The starting design is a 92-residue minibinder set against a Nudix hydrolase domain-containing protein. All structures and binding effects described here are computed, not measured.

Target sequence: MVLDQDGSVFLLRSDNVEVGVHWTSPGGGIEPGESPVDGARRELWEETGWTDLVPGPLLCTWEHDFTWHGIPVRQHEHIFLTVGPRRGPLGDVSDVHATDGILGWRWWTAADLADERADAVWPPQLPALLAGVRAKGWPGDGSPGSLPPVEPVDLGYVPNGTGNSTDAARSTAAGQAREGTDV

Starting binder sequence: MKLIVNISPQGNTNPEEITIETDSLEDEEELAELILEEYKEVREENPGSIIIIVFPVENDDGIIDMGYILKISPDESDEEVKEKIKEILEEI

Predicted complex (target, then binder):
């Protein structure tokens, strides 16, 4: 997860018919023989084209379920924290996740993350976690060597709303399980 | 006004950058047609590839702080692609 000098966070937009529009940190699954930090570095490059950033401390771990092309998937994610310049992804975004809708990217301010009318952010605890690291001094002066330590948080399983992908989508995507949402 | 769009097949390190000068984004049908024609040229050169279209968005300070990405499979019709382009232009 990349913060700029103002403490804004870089998030990727997905639009899934089961969940709707939601925003996540760059990331994905760990490949065989790959450490969590090496996976985070590879996924950051694959999803943004940025080659100059190195993952910092672990911020959190979490698991979630979703249906991808009719196949149920459980993903365990490690979110690492780093600082980088405010910029867009490079034009060769070779490993952008498949979606039913429009993909995108945005730098989210603290005010954007606090807006109750904003699109869903995943994991939903992310605004509180970022507020915590900002309160301790992140992003600092932009130097990686002077950044405050981070105590990682295991969020565990984060339901999309229920015990299966459809129920989870209903509960998580809107924060209100039933608002016009079963399809 | 200046709209910048990058079009490339997936995995290509040399995207085609398209600069479109227009009086406003309010003529979305005309803008979508211009972008579609450039997409069709890239598709013709890459008939079996996934094609990626990137729409960077500048804020009032001239800083690019958001953008949209289309990932287009080789089986999508030109009409479907045009409608997706128009949907993005409405967001801009």
């Amino acid at each position: 997860m990349v913060l700029d000098q103002d403490g804004s966070v870089f998030l990727l937009r997905s639009d899934n018919v089961e969940v709707g529009v939601h925003w996540t940190s760059p990331g994905g699954g760990i490949e065989p023989g790959e450490s969590p930090v090496d996976g985070a570095r590879r996924e950051l490059w694959e999803e943004t084209g940025w080659t100059d950033l190195v993952p910092g401390p672990l911020l959190c771990t979490w698991e979630h379920d979703f249906t991808w092309h009719g196949i149920p998937v459980r993903q365990h994610e490690h979110i690492f924290l780093t600082v980088g310049p405010r910029r867009g992804p490079l034009g060769d975004v070779s490993d952008v996740h498949a979606t039913d809708g429009i993909l995108g990217w945005r730098w989210w301010t603290a005010a954007d993350l606090a807006d109750e009318r904003a699109d869903a952010v995943w994991p939903p605890q992310l605004p509180a976690l970022l507020a915590g690291v900002r309160a301790k001094g992140w992003p600092g002066d932009g130097s990686p060597g002077s950044l405050p330590p981070v105590e990682p948080v295991d969020l565990g399983y984060v339901p999309n709303g229920t015990g299966n992908s459809t129920d989870a989508a209903r509960s998580t995507a809107a924060g209100q399980a039933r608002e016009g949402t079963d399809v | 006004m200046k709209l910048i769009v990058n079009i490339s097949p997936q995995g290509n390190t040399n995207p085609e950058e398209i600069t479109i000068e227009t009086d406003s984004l309010e003529d979305e049908e005309e803008l979508a047609e211009l972008i579609l024609e450039e997409y069709k040229e890239v598709r013709e050169e890459n008939p079996g590839s996934i094609i990626i279209i990137v729409f960077p968005v500048e804020n009032d300070d001239g800083i690019i702080d958001m953008g949209y990405i289309l990932k287009i499979s080789p089986d999508e019709s030109d009409e479907e692609v045009k409608e997706k382009i128009k949907e993005i232009l409405e967001e801009i």

The binder lays its fourth strand alongside a target strand, with binder D65, G67 and I69 making backbone hydrogen bonds to target W107, W105 and L103. Binder I64 and I69 rest on target W105, I63 on R86 and M66 on R106, while binder Y68, E87 and I88 gather around target I102. Binder Q10 and K71 hydrogen-bond to the target backbone at S94 and V96. Each trial makes substitutions in the running best, initially this design, and is compared with it.

Put plainly, is N12→R + I69→F predicted to help or harm binding? It harms it. Binder N12 only grazes target D92, but I69 pairs with target L103 and packs against L103 and W105. The variant has no reliably modelled pose. A rigid aromatic ring may be too bulky at 69, though the arginine could also be responsible. The starting design stays.

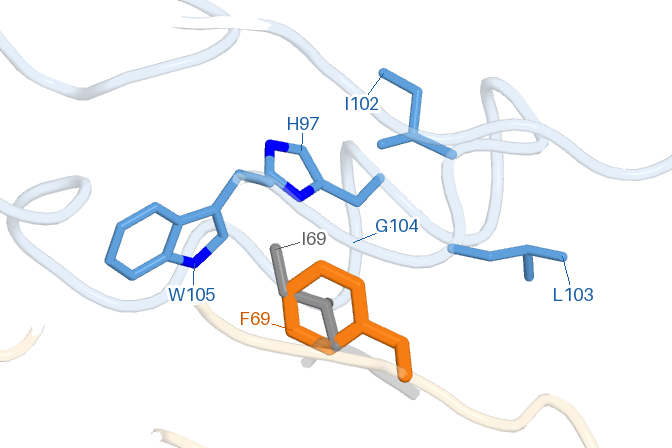
I69→F beside target L103 and W105, with the old side chain gray, the new one orange and target residues blue. Throughout, dashed lines are the polar contacts of just the one model drawn; the text follows the consensus of the predictions, so the two can differ.

Is the I18→K + I69→L variant predicted to bind the target worse? No, better. Position 18 has no lasting target contact in either form. L69 keeps the backbone bond to target L103 and packs on L103 and S94, leaving W105. The pose shifts, bringing binder I52 onto target S94 and letting binder K71 hydrogen-bond to the backbone of target A98. Leucine's different branching may suit this seating, but neither substitution is tested alone. Both enter the running best.

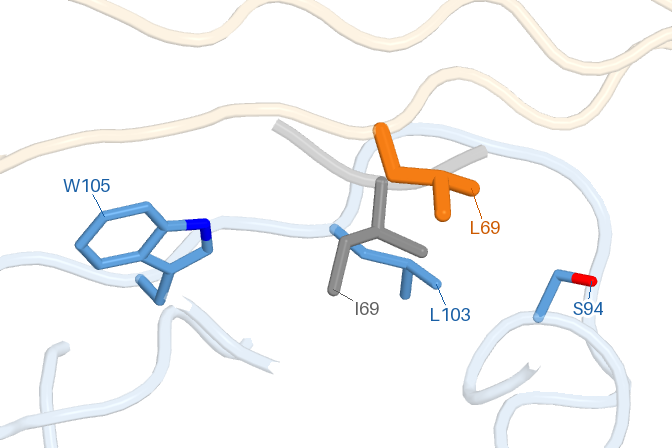
I69→L with target S94, L103 and W105.

What is the expected affinity change for L70→P + I88→S? A large decrease. Neither binder residue steadily touches the target in the running best, yet the variant yields no trustworthy pose. Proline lacks a backbone NH and could distort the pairing strand, while serine may remove hydrophobic support from the binder's second helix. Both are dropped.

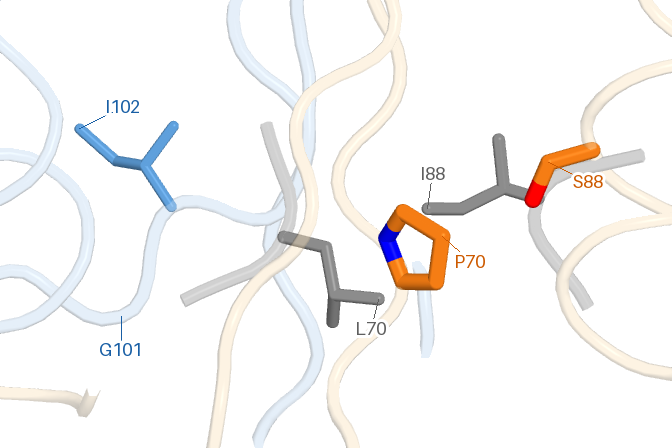
L70→P + I88→S near target G101 and I102.

Does M66→F + E91→L help or harm predicted binding? It harms it. F66 lies against target R106 as methionine does, while L91 gives up a faint contact with target R13. The binder moves, and its I52 and L69 leave target S94 while its Y68 leaves target R13. Binder K84 gains a hydrogen bond to the backbone of target D100, but binder E87 comes close to that residue's like charge. Lost packing and repulsion plausibly outweigh the new bond, and the pair is not kept.

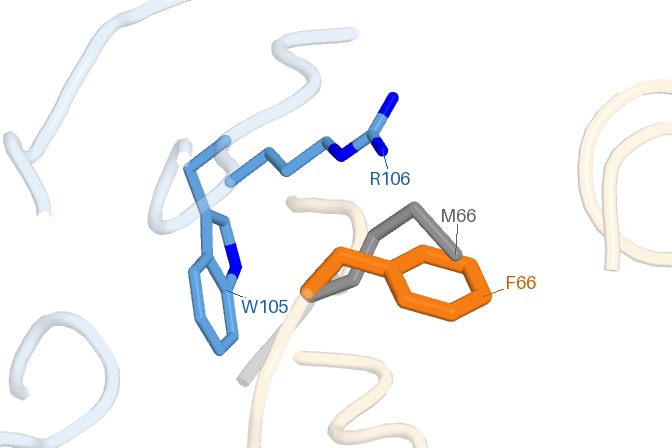
M66→F beside target W105 and R106.

Is Q10→N + I88→M expected to weaken binding? Yes. Binder residue 10 brushes target D95 before and after shortening, and M88 gains only glancing contact with target R13 and L103. These small differences do not explain the decline. The running best is unchanged.

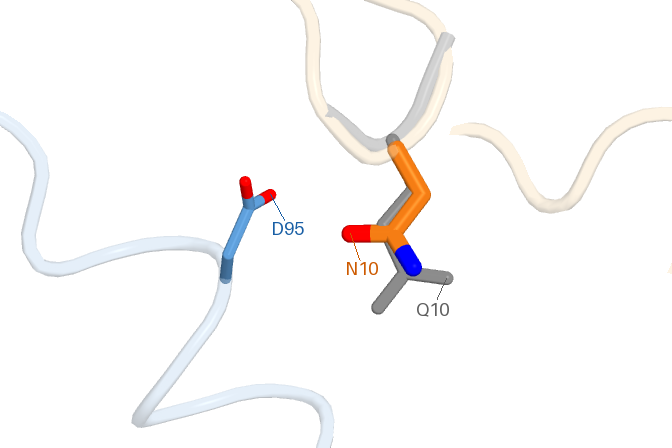
Q10→N near target D95, with the old binder laid onto the new pose.

How is affinity expected to change with M66→E + Y68→F? Hardly at all. E66 still packs on target R106, an acid beside a base, though no salt bridge appears. Binder Y68 rests on target R13 and W23, whereas F68, lacking the hydroxyl, just skims R13, L103 and G104. Either both changes are tolerated or their effects cancel. Neither is carried forward.

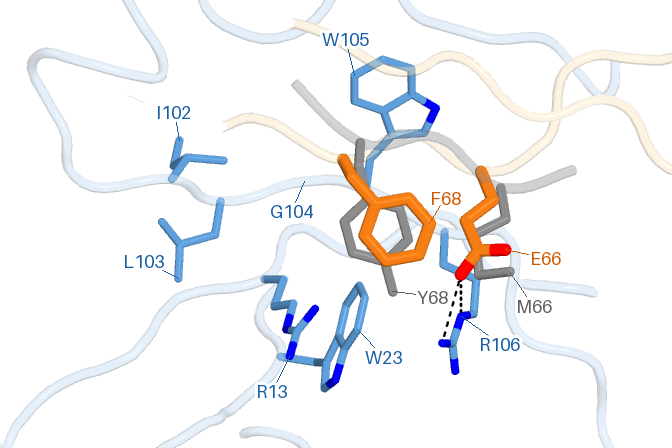
M66→E + Y68→F with target R13, W23, G104 and R106.

In the prediction, does E87→T + I88→E help or harm binding? It harms it greatly. Position 87 stays clear of the target, while E88 forms a salt bridge with target R13 that isoleucine cannot make. The likely cost lies within the binder: a charge replaces a hydrophobic side chain, and threonine is a poorer helix former than glutamate. A new salt bridge does not guarantee a better design, and the pair is discarded.

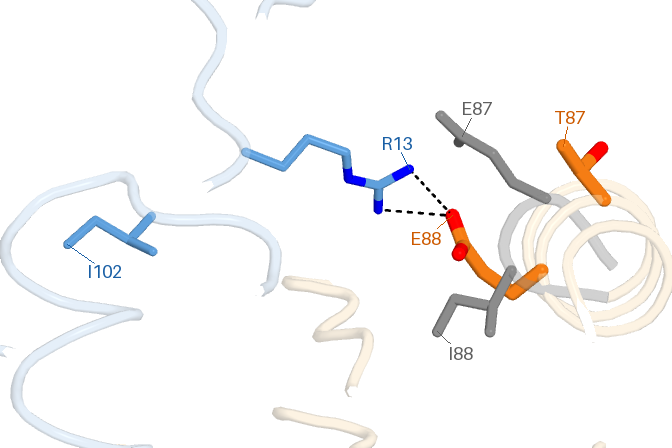
E87→T + I88→E near target R13 and I102.

Is the L69→I + E76→I variant predicted to bind worse? No, about equally. I69 retains the backbone bond to target L103 and the packing on S94 and L103, and adds H97, while binder I52 loses target S94. Position 76 makes no steady target contact either way. Both aliphatic isomers seem to fit at 69, which cautions against crediting leucine alone for the earlier gain. The running best keeps L69 and E76.

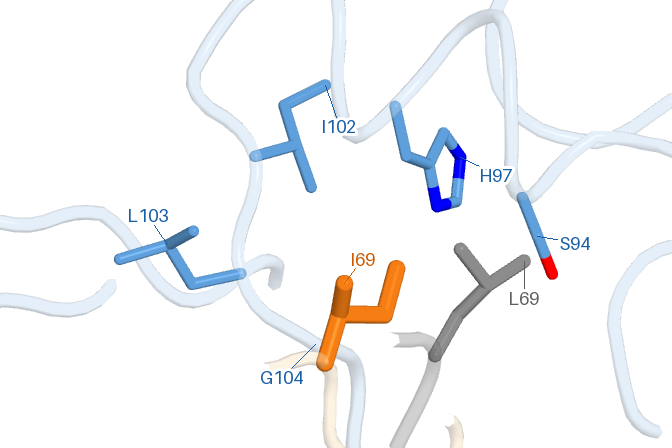
L69→I with target S94, H97 and L103.

What affinity change is expected from I64→V + E76→Q? None to speak of. Valine is one carbon smaller than isoleucine but still packs against target W105, and binder residue 76 again stays out of the interface. The target's indole ring seems content with a smaller nonpolar neighbor. Neither substitution is adopted.

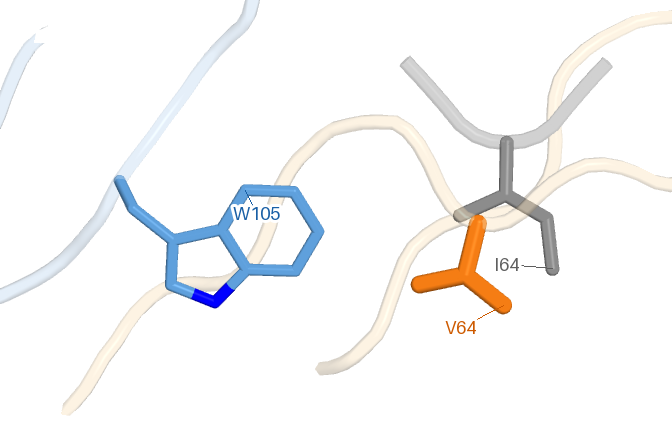
I64→V against target W105.

Is Q10→E + Y68→H predicted to help binding or harm it? To harm it. Binder Q10 grazes target D95, and E10 grazes A98 and T99 as well, placing a negative charge near the target's aspartate. H68 trades tyrosine's packing on target R13 and W23 for light touches on R13, L103 and G104. Phenylalanine makes a similar trade with no net loss, so histidine's smaller, more polar ring or the new charge at 10 may be the cause. Both are set aside.

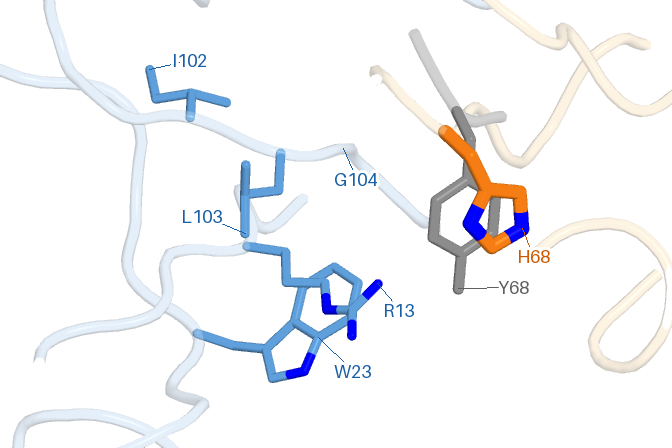
Y68→H with target R13, W23, L103 and G104.

Is the M66→H + L69→F variant expected to bind worse? Yes, far worse. Binder M66 packs on target R106 and L69 on target S94 and L103, but the variant cannot be placed with confidence. Both variants carrying F69 share this result, suggesting that the ring does not fit, although each has a second substitution. The running best stands.

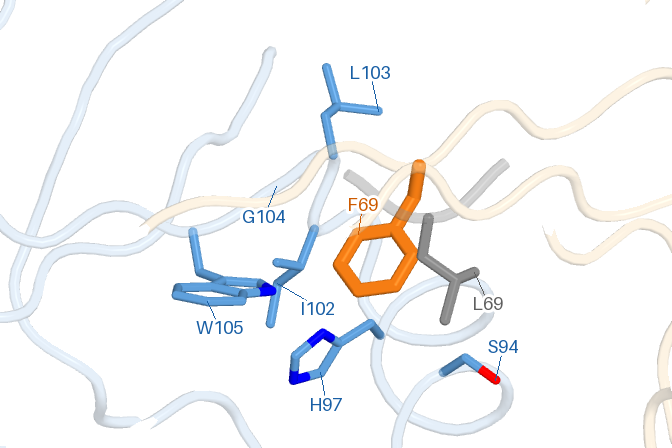
L69→F among target S94, H97, L103 and W105.

What is the expected affinity change for M66→E + I88→L? Essentially none. E66 again maintains the packing on target R106, and L88 merely brushes target R13. Two neutral results with different partners suggest that glutamate is acceptable at 66. Leucine's tolerance at 88, set against the large losses in variants with serine or glutamate, fits a need for hydrophobic bulk there. Nothing is carried forward.

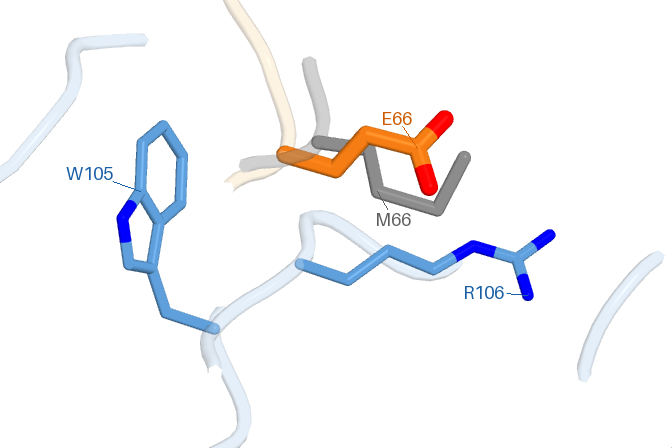
M66→E beside target W105 and R106.

Does Y68→W + K71→R help or harm modelled binding? It harms it. W68 holds on to target R13 but loses W23. R71 packs against target A98 as lysine does, without lysine's hydrogen bond to that residue's backbone. Binder P15 gains contact with target D92. The larger side chains may fit less neatly, but their effects cannot be separated, and neither is kept.

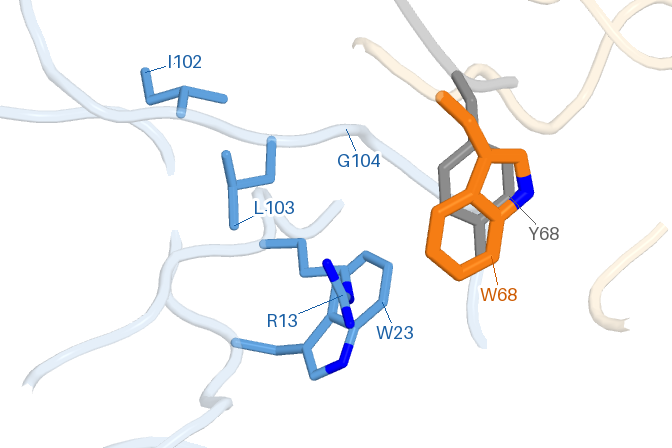
Y68→W with target R13, W23 and L103.

Is I64→P + G67→S predicted to weaken binding? No, to strengthen it. P64 keeps the packing on target W105 and also reaches G88. S67 preserves glycine's backbone bond to W105 and adds packing against that residue. Proline may stiffen the binder loop leading into the strand, and serine may steady the strand while filling a small gap. Either or both could supply the gain, and both join the running best.

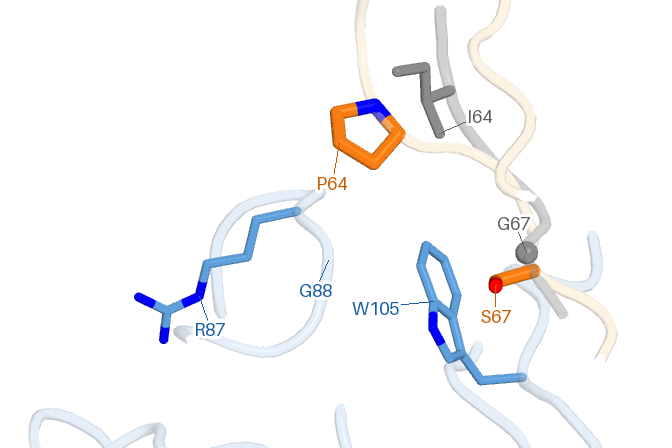
I64→P + G67→S with target R87, G88 and W105.

What is the expected effect of S67→V + L69→H on affinity? A large decrease. V67 bonds to and packs on target W105 just as serine does. Binder L69 by now touches target S94, A98 and L103, and H69 retains only L103, including the backbone bond. Binder I52 and K71 also lose their packing on target A98, and binder Q10 loses a hydrogen bond it has acquired to target T99. The losses cluster on the target's short helix, pointing toward histidine, though valine is not cleared. Both are rejected.

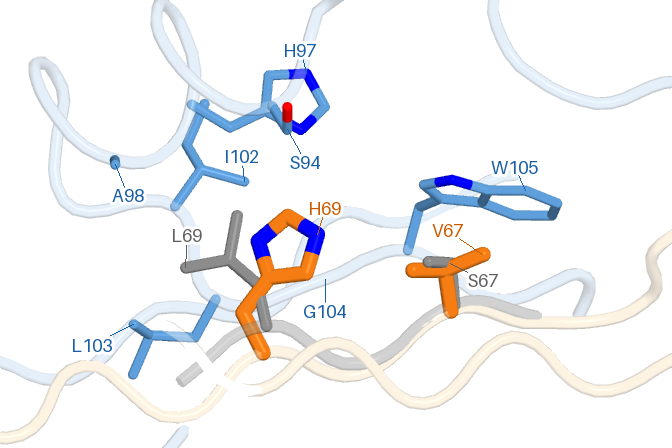
S67→V + L69→H with target S94, A98, L103 and W105.

Plainly, is N12→D + K71→S predicted to help or harm binding? It helps. Binder N12 lightly touches target D95, and D12 lightly touches both D92 and D95. S71 only grazes target A98, giving up lysine's packing and hydrogen bond. An acid near other acids and a lost bond do not explain an improvement, so the reason remains open. Both substitutions pass into the running best.

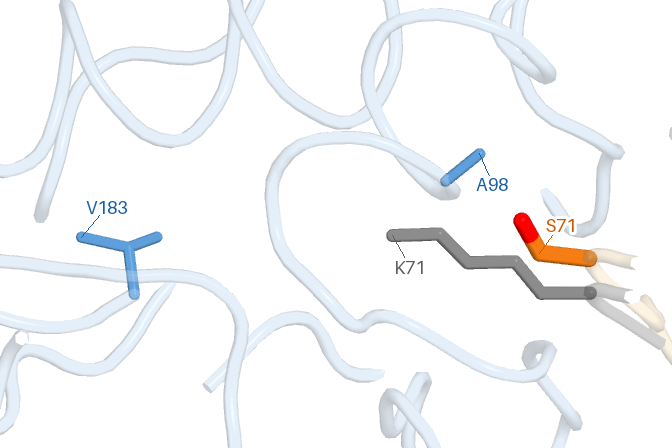
K71→S with target A98 and V183.

Is the Q10→N + I52→T variant expected to bind worse? Yes, much worse. Binder Q10 hydrogen-bonds to target T99, whereas the shorter N10 makes no lasting contact. Binder I52 packs on target S94 and A98, whereas the smaller, more polar T52 scarcely reaches A98. Each change appears to loosen the hold on the target's helix, and neither is retained.

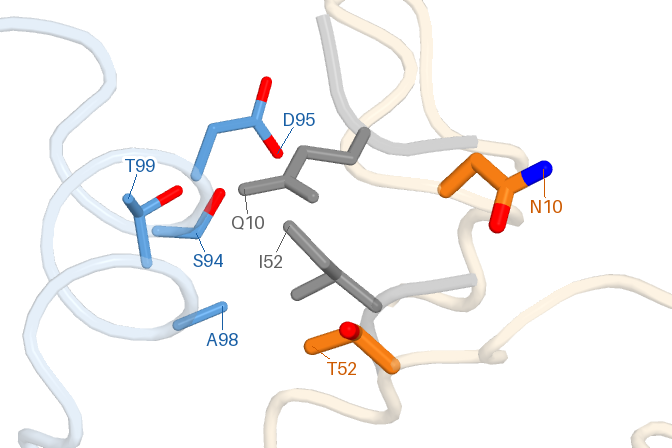
Q10→N + I52→T with target S94, D95, A98 and T99.

The best design overall carries N12→D + I18→K + I64→P + G67→S + I69→L + K71→S. It is predicted to bind far better than the starting design, with a confidently modelled interface.

Final binder sequence: MKLIVNISPQGDTNPEEKTIETDSLEDEEELAELILEEYKEVREENPGSIIIIVFPVENDDGIPDMSYLLSISPDESDEEVKEKIKEILEEI

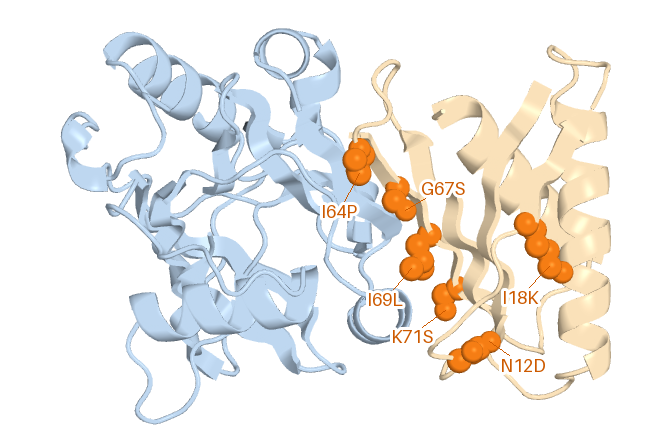
The whole final complex, with the target pale blue, the binder pale orange and side chains that differ from the start as orange spheres.

For this target, the predictions favor an intact binder strand whose positions 65, 67 and 69 pair with target W107, W105 and L103. At 69 they favor leucine or isoleucine, with leucine joining binder I52 against target S94 and A98. Binder Q10 has the reach to hydrogen-bond to target T99, and the backbone of binder G11 bonds to target D95. Along the strand, a small serine at 67, introduced with proline at 64, packs on target W105. Tyrosine at 68 covers target R13 and W23, with phenylalanine apparently tolerated, and methionine or glutamate at 66 lies on target R106. Target R86 takes a salt bridge from binder D65 and packing from binder I63.

Because every trial pairs substitutions, the things to avoid are inferences. The predictions disfavor variants with rings at 66 or 69, histidine or tryptophan at 68, proline at 70, asparagine or glutamate at 10, or threonine at 52. They also disfavor those with a polar replacement for the hydrophobic residue at 88, even one that gains a salt bridge to the target.